# Nanobody recognition of a bacterial helix-turn-helix regulator

Target, a bacterial helix-turn-helix transcriptional regulator: MEYYQKQPHQGKYKNPTDCPVINTLSLISGKWKMVIFWAIVNDINRFGAIMKAVPDISKRMLTKELRELEMDELVSRQVYAEVPPRVEYSLTDRGKSLMPILEEMKRWGEMNFDQSSTQAYK

Starting nanobody: QVQLQESGGGLVQPGGSLRLSCAASGSTISNYYMGWYRQAPGKQRELVAAIGDYGSTEYADSVKGRFTISRDNAKNTVYLQMNSLKPEDTAVYYCTALYLITGDTYWGQGTQVTVSS

The two are predicted to dock like this:
């Protein structure tokens, strides 16, 4: 199958063929991004709550990862001007469009790794 | 961490105007959601106006059309222009800064606004 992309390459990863799969992986790769993304999917969507739910992540690292997810338009912030004001993260339409892919990756992982811990993300 | 100092409060007659200022220090306000809240004696603190980092605004229904919030990131300052003041606007007015990434919230010490004849 022949596939061509004609755009300036400015990704964080080298992509010698501009493969769509490699481009998709570049959005979701890294130690923390998918864990944070999945937390937000499960309504763990405030900075402090995500910190508690993701073991060993630092405040600096969570700040960086949320910034990158927002810059890649996978999540957005909503400010609630209540007393005190608060910030919640949610998926964008682009972030939601990844859900079928992530659910298949989750299903594959559950079937293929020796850690049959069915409680890991439930 | 940001520190906030309000100014511009005082005594004014009904129908008058005041302009509140909130000077920030310790950090730039460019990554902050800024706001004004108020608290009258014996009442709960309430939102008056808020302004996002890109300039979107929100107002309490009781002040719409009379109050205008603005920000000047170069001066690290937020303003509240209060026109057509009413006795029910009497309160201590607090500036707030919400760091958008973390949700950390900072409050000023407050400035008194009194509207009476």
């Amino acid at each position: 199958m022949e596939y061509y992309q004609k755009q300036p390459h400015q990704g964080k990863y080298k992509n010698p063929t501009d493969c769509p799969v490699i481009n998709t992986l570049s959005l979701i790769s890294g130690k923390w991004k998918m864990v944070i993304f999945w937390a937000i999917v499960n309504d763990i969507n405030r900075f402090g709550a995500i910190m508690k739910a993701v073991p060993d992540i630092s405040k600096r690292m969570l700040t960086k990862e949320l910034r990158e997810l927002e810059m890649d338009e996978l999540v957005s912030r909503q400010v609630y001007a209540e007393v005190p004001p608060r910030v919640e993260y949610s998926l964008t339409d682009r972030g939601k469009s990844l859900m079928p892919i992530l659910e298949e990756m989750k299903r594959w992982g559950e079937m293929n790794f020796d850690q049959s811990s069915t409680q890991a993300y439930k | 961490q940001v520190q906030l100092q309000e100014s511009g409060g005082g005594l004014v007659q009904p129908g008058g105007s005041l302009r509140l200022s909130c000077a920030a220090s310790g950090s730039t306000i460019s990554n902050y959601y800024m706001g004004w809240y108020r608290q009258a004696p014996g009442k709960q603190r309430e939102l008056v106006a808020a302004i996002g980092d890109y300039g979107s605004t929100e107002y309490a229904d009781s002040v719409k059309g009379r109050f205008t919030i603005s920000r000047d990131n170069a001066k690290n300052t937020v303003y509240l222009q209060m026109n057509s003041l009413k006795p029910e606007d009497t309160a201590v007015y607090y500036c707030t800064a919400l760091y958008l990434i973390t949700g950390d919230t900072y409050w000023g010490q407050g400035t008194q606004v009194t509207v009476s004849s």

The site comprised the target's helical residues F47, K59 and T63, strand residues R77, V79, V87 and Y89, and the loop from A81 to P85. The nanobody's CDR3 reached all three regions, Y33 of its CDR1 touched the target's V79, and its framework residues Y37, R45 and L47 lay against the loop.

All structures and binding outcomes here came from computation, not experiment. Residues are numbered sequentially along each chain, not by an antibody scheme. Each nanobody mutant was made from, and compared with, the parent sequence, the best design at that point.

## 1. L98W

L98W, in CDR3, was predicted to impair binding. The leucine had rested against the target's V79, P85 and V87, and with tryptophan the complex could not be modelled reliably. The indole was probably too bulky for this nonpolar patch.

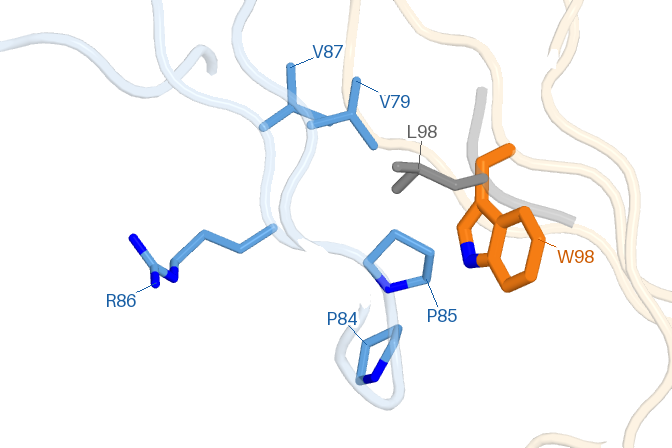
L98W beside target V79, P85 and V87, with the old side chain gray, the new one orange and target residues blue. Here and below, any dashes link polar atoms that lie close in one sampled model; only those that persist from model to model count as bonds in the text.

## 2. T105M

The CDR3 mutation T105M was expected to hurt greatly. Threonine had touched the target's P85, whereas the mutant had no dependable placement. A long, flexible methionine may fit poorly where a short, branched residue meets a proline ring.

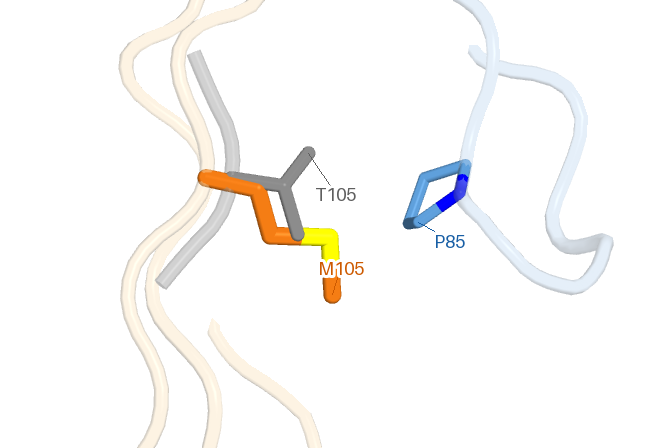
T105M beside target P85.

## 3. L98E/Y99V/L100A

This triple CDR3 mutant ranked far worse. In the parent, L98 had covered the target's nonpolar patch, Y99 had grazed its R67, and L100 had leaned on its R77. No convincing complex emerged. Burying a carboxylate at position 98 was a plausible cost, though the mutations were not separated.

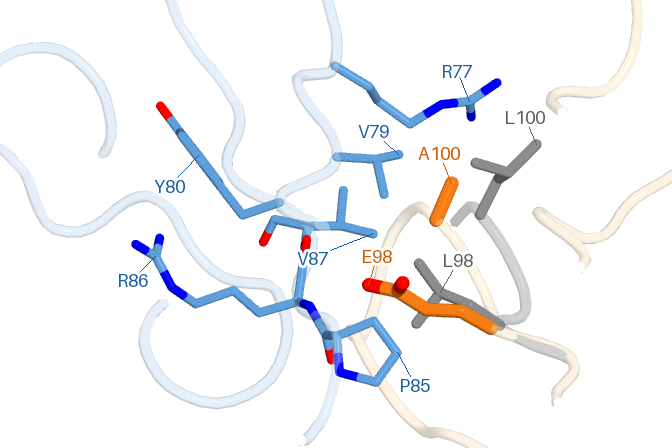
L98E and L100A overlaid on the parent's pose, near target R77, V79, P85 and V87.

## 4. I101A

I101A, in the middle of CDR3, was expected to reduce affinity sharply. Isoleucine had contacted the target's F47 and T63 while its backbone hydrogen-bonded to Y89. The mutant's position on the target was uncertain. Alanine can make the same backbone bond, so the loss of nonpolar bulk was the likelier cause.

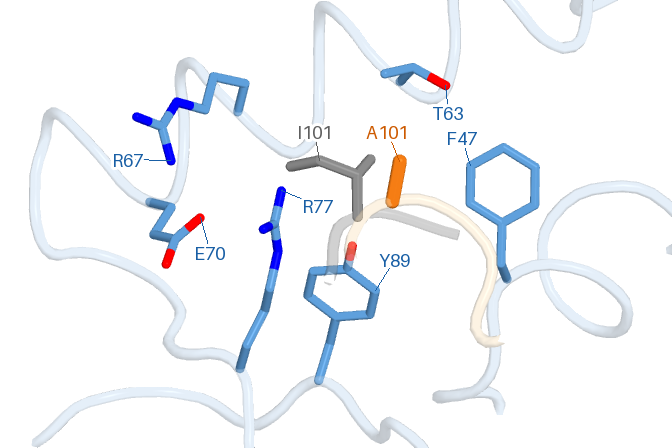
I101A among target F47, T63, R67 and Y89.

## 5. I101S

I101S was predicted to impair binding severely, and it too gave no trustworthy model. Serine offered a small polar group where isoleucine had met the target's F47 and T63. Both replacements suggested that this spot needed a substantial hydrophobic side chain.

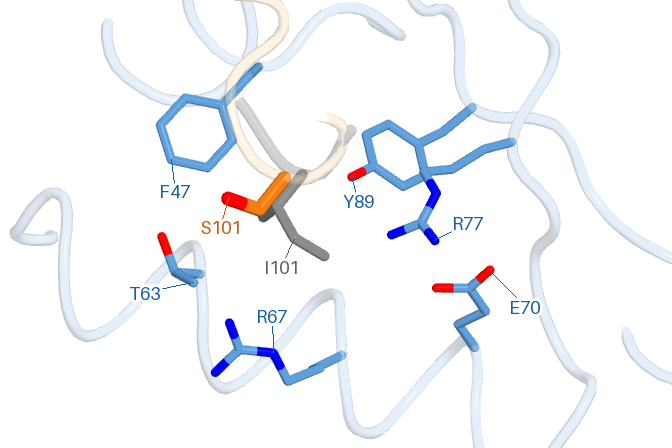
I101S overlaid on the parent's pose, near target F47, T63 and Y89.

## 6. T105V

T105V ranked better. Valine kept the contact with the target's P85 and added P84, while the nanobody's Y37 also reached P85. Exchanging a hydroxyl for a methyl preserved the compact, branched shape that methionine lacked, and probably suited the nonpolar prolines better. This mutant became the parent sequence.

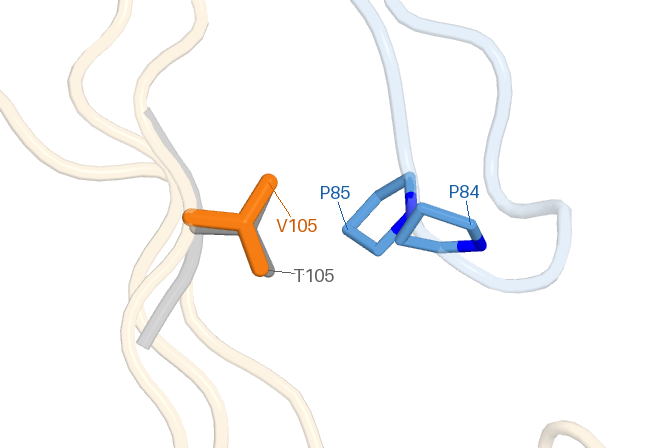
T105V beside target P84 and P85.

## 7. Y99L

With Y99L in CDR3, predicted binding was essentially unchanged. Tyrosine had only brushed the target's R67, and leucine made no lasting contact, although the neighbouring L100 gained a backbone hydrogen bond to the target's R77. The aromatic ring seemed to contribute little. The parent sequence was retained.

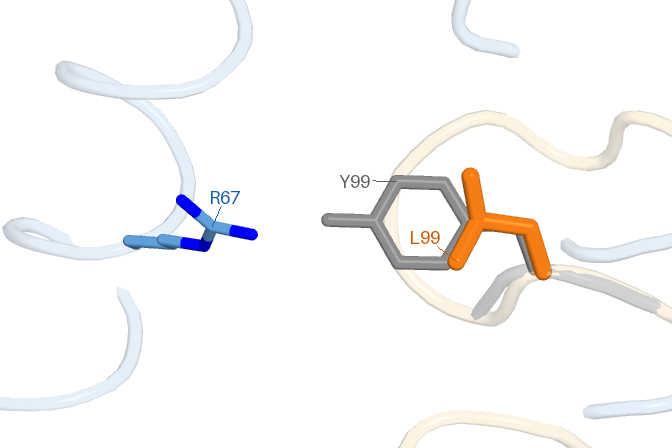
Y99L near target R67.

## 8. Y99W/L100F/I101S

Together, these CDR3 mutations were expected to hurt badly. The parent's Y99, L100 and I101 had faced the target's R67, R77 and T63 respectively, but the mutant could not be placed with confidence. I101S had been very unfavorable alone and may have sufficed here. The larger aromatic residues did not rescue it.

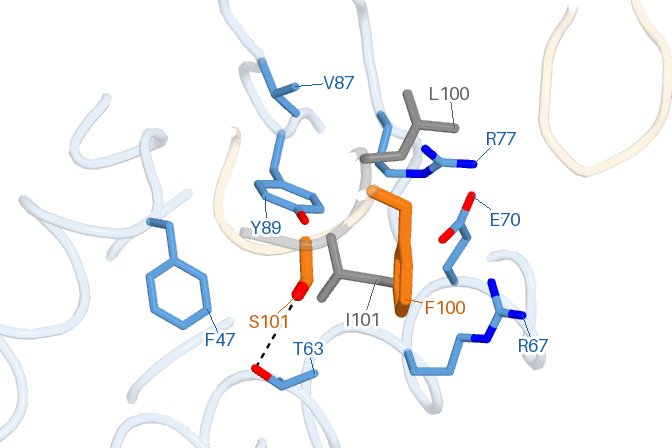
L100F and I101S near target F47, T63, R77 and Y89.

## 9. Y33F/Y54D/L100V

Y33F/Y54D/L100V, spanning all three CDRs, was expected to enhance affinity. F33 kept the tyrosine's contacts with the target's V79 and A81 and added P85. V100 still lay against the target's R77 and now hydrogen-bonded to it through the backbone. Position 54 had no persistent contact before or after.

Elsewhere, the nanobody's D53 formed a salt bridge with R77, and its T96 reached P85. Removing a hydroxyl may have suited the nonpolar patch, and a shorter residue 100 may have given R77 room, but no mutation could be credited alone. All three passed into the new parent sequence.

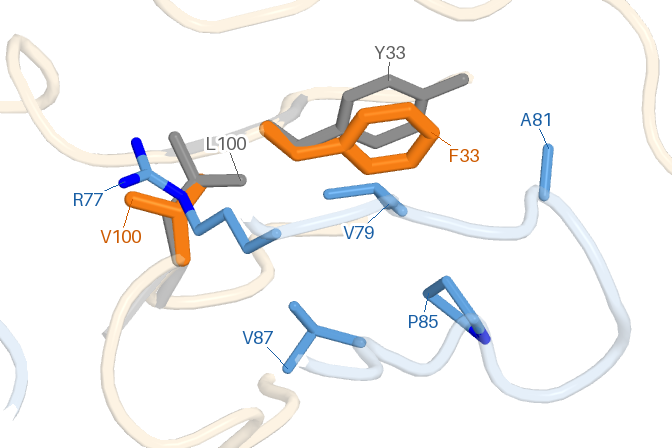
Y33F and L100V near target R77, V79, A81 and P85.

## 10. G103D

G103D, in CDR3, ranked about level with the parent. Glycine had scarcely reached the target's V87. Aspartate lay against it, hydrogen-bonded to its backbone and formed a salt bridge with the target's R46. However, the bridge from the nanobody's D53 to R77 disappeared. Gains and losses apparently cancelled, and the mutation was not kept.

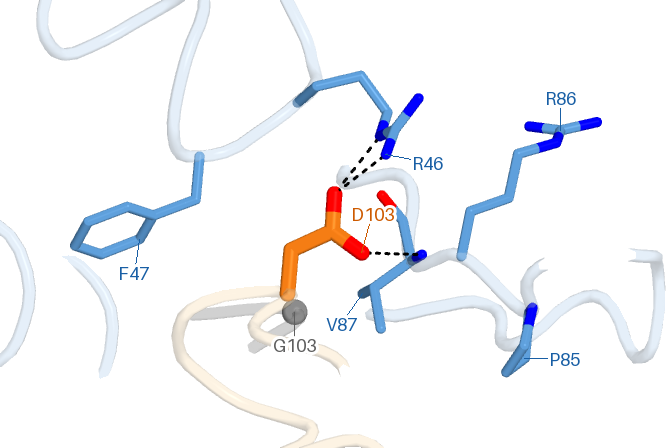
G103D near target R46 and V87.

## 11. F33W/L98D/D104G

A large loss of affinity was predicted for F33W/L98D/D104G, in CDR1 and CDR3. F33 and L98 had shared the target's V79 and P85, and D104 had paired with its K59. The mutant yielded no credible arrangement. A larger ring, a charge on the nonpolar patch and a missing salt bridge could each have contributed.

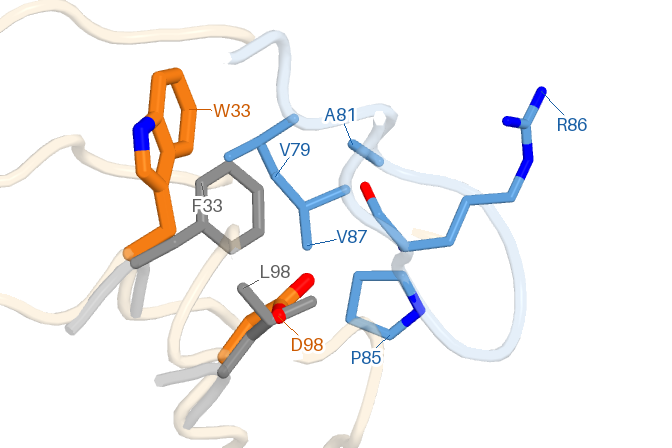
F33W and L98D overlaid on the parent's pose, near target V79, A81 and P85.

## 12. D53S

The CDR2 mutation D53S ranked far worse. Neutral serine lost the salt bridge to the target's R77 and made no stable contact, and the nanobody docked differently. The carboxylate probably helped orient the binder. G103D had lost the same bridge without penalty, but had retained D53 and gained another ion pair.

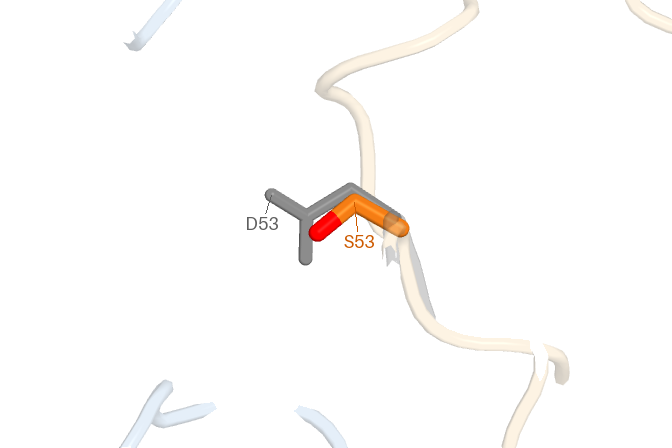
D53S with the parent overlaid on the mutant's pose, where no target residue is close enough to be drawn.

## 13. D53E/L98F/T102Q

This CDR2 and CDR3 combination was predicted to impair binding greatly. D53 had paired with the target's R77, L98 had met its V79, P85 and R86, and T102 had touched its F47 and K59. No reliable complex was found. Each replacement kept the broad chemistry but was larger, so crowding at one or more positions was a possible cause.

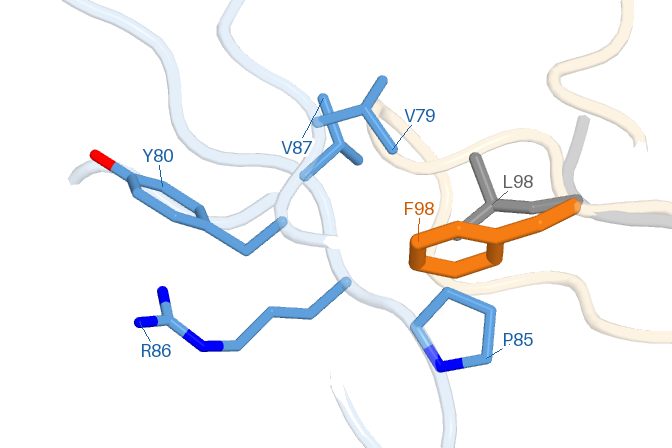
L98F overlaid on the parent's pose, near target V79, P85 and R86.

## 14. N31T

N31T, in CDR1, was expected to make little difference. Neither asparagine nor threonine touched the target consistently, as befitted a peripheral position. The parent sequence stayed in place.

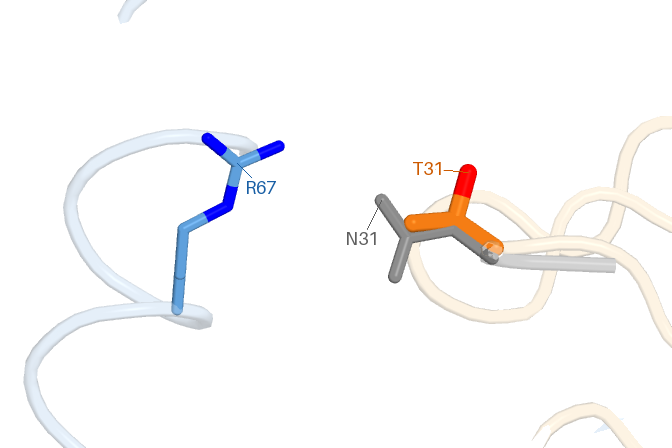
N31T with target R67.

## 15. F33Y/Y99E/V100W

F33Y/Y99E/V100W, in CDR1 and CDR3, was expected to reduce affinity substantially. The restored Y33 kept the target's V79 but lost A81 and P85. Position 99 exchanged faint contacts with the target's T63 and R67 for one with V87. W100 still met R77, but without the backbone hydrogen bond.

The nanobody also lost its D53 salt bridge, the T96 contact with P85 and the L98 contact with R86. Much of what mutant 9 had gained was undone, perhaps because the bulky tryptophan displaced R77, although that effect was not isolated.

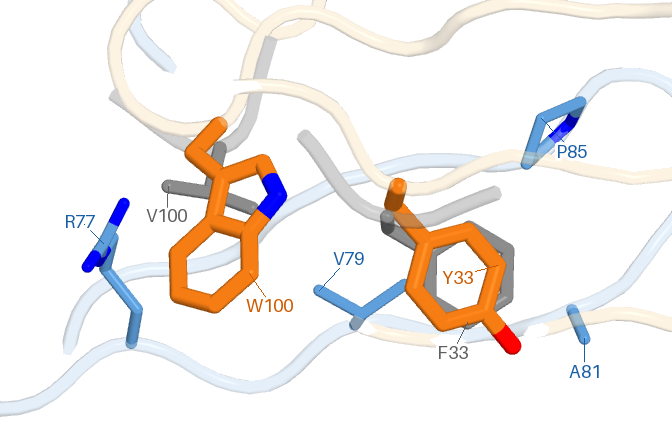
F33Y and V100W near target R77, V79, A81 and P85.

## 16. G103S

G103S, in CDR3, was predicted to impair binding. Serine turned glycine's marginal contact with the target's V87 into a closer one and hydrogen-bonded to that residue's backbone, so the contacts did not explain the decline. A side chain here may have strained CDR3, a cost that aspartate could offset with a salt bridge and serine could not.

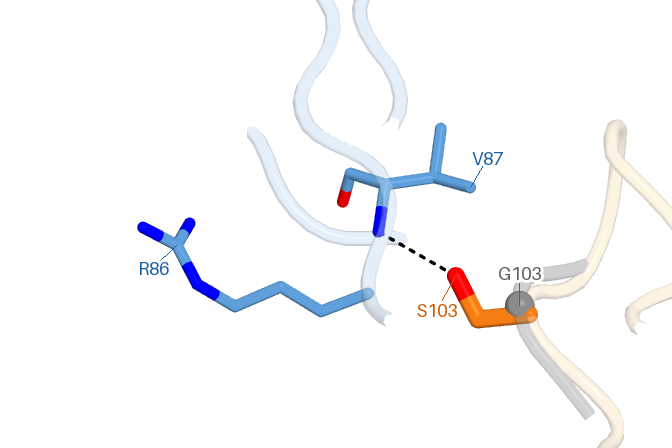
G103S beside target R86 and V87.

## 17. D53G/L98I/D104L

This mutant of CDR2 and CDR3 ranked far below the parent. It removed the acids that had paired with the target's R77 and K59, and reshaped the side chain lying on its V79 and P85. The binding mode was unresolved. Losing both charges was a likely cause, which left the effect of L98I unknown.

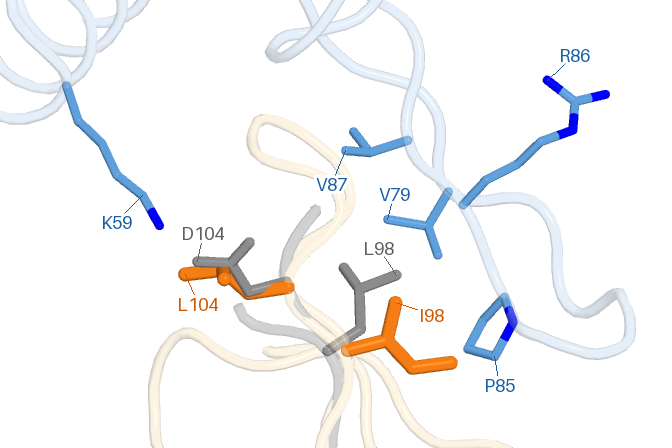
L98I and D104L overlaid on the parent's pose, near target K59, V79 and P85.

## 18. L98I/T102Q/D104S

These three CDR3 mutations were expected to hurt considerably. The nanobody shifted to another orientation, with residue 98 leaving the target's V79, P85 and R86 for N42 and I44. Residue 102 left the target's F47 and K59, residue 104 lost its K59 salt bridge, and both merely skimmed the target's K106. Altered shape and lost charge may both have unsettled the original fit.

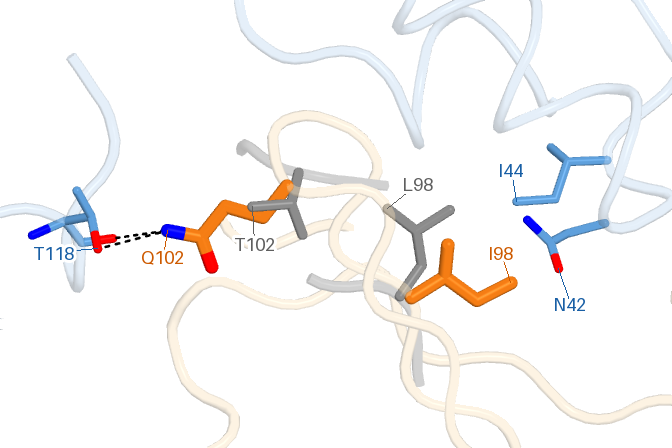
L98I and T102Q near target N42, I44 and T118, with the parent overlaid on the mutant's pose.

## The resulting design

The best design was mutant 9, carrying Y33F/Y54D/L100V/T105V. It ranked far better than the starting nanobody, and its predicted interface was moderately confident.

Final nanobody: QVQLQESGGGLVQPGGSLRLSCAASGSTISNYFMGWYRQAPGKQRELVAAIGDDGSTEYADSVKGRFTISRDNAKNTVYLQMNSLKPEDTAVYYCTALYVITGDVYWGQGTQVTVSS

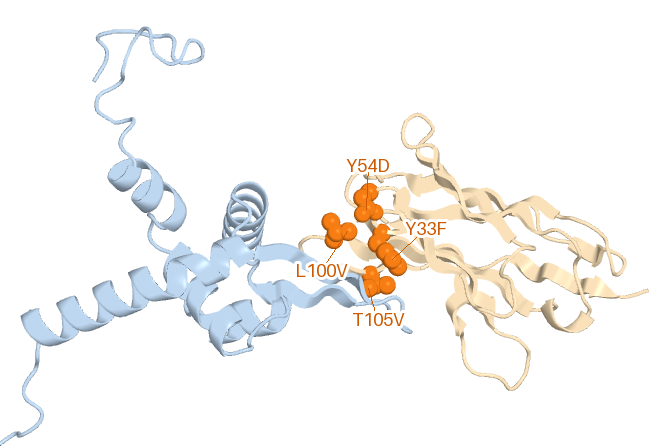
The final complex, with the target pale blue, the nanobody pale orange and side chains that differ from the start as orange spheres.

## What the target wants from a binder

The predictions favored close-fitting nonpolar side chains on the target's V79, A81, P84 and P85. These were leucine at nanobody position 98, valine at 105 and, on evidence from combined mutations only, phenylalanine at 33. The nanobody's Y37, R45, L47, T96 and W107 also held the target's loop but were never varied. Against the target's helices, the predictions favored isoleucine at 101, its backbone bonded to the target's Y89, with T102 alongside.

Basic target residues were met by nanobody acids: D53 opposite R77, and D104 opposite K59, though D104 was never changed alone. Compact V100 accompanied a backbone hydrogen bond to R77. Nanobody positions 31 and 99 each tolerated a substitution, while 103 accepted glycine or aspartate.

The predictions argued against tryptophan at 98, methionine at 105, small residues at 101, and serine at 53 or 103. Charge at 98 and aromatic bulk at 100 also looked unfavorable, but were seen only alongside other mutations.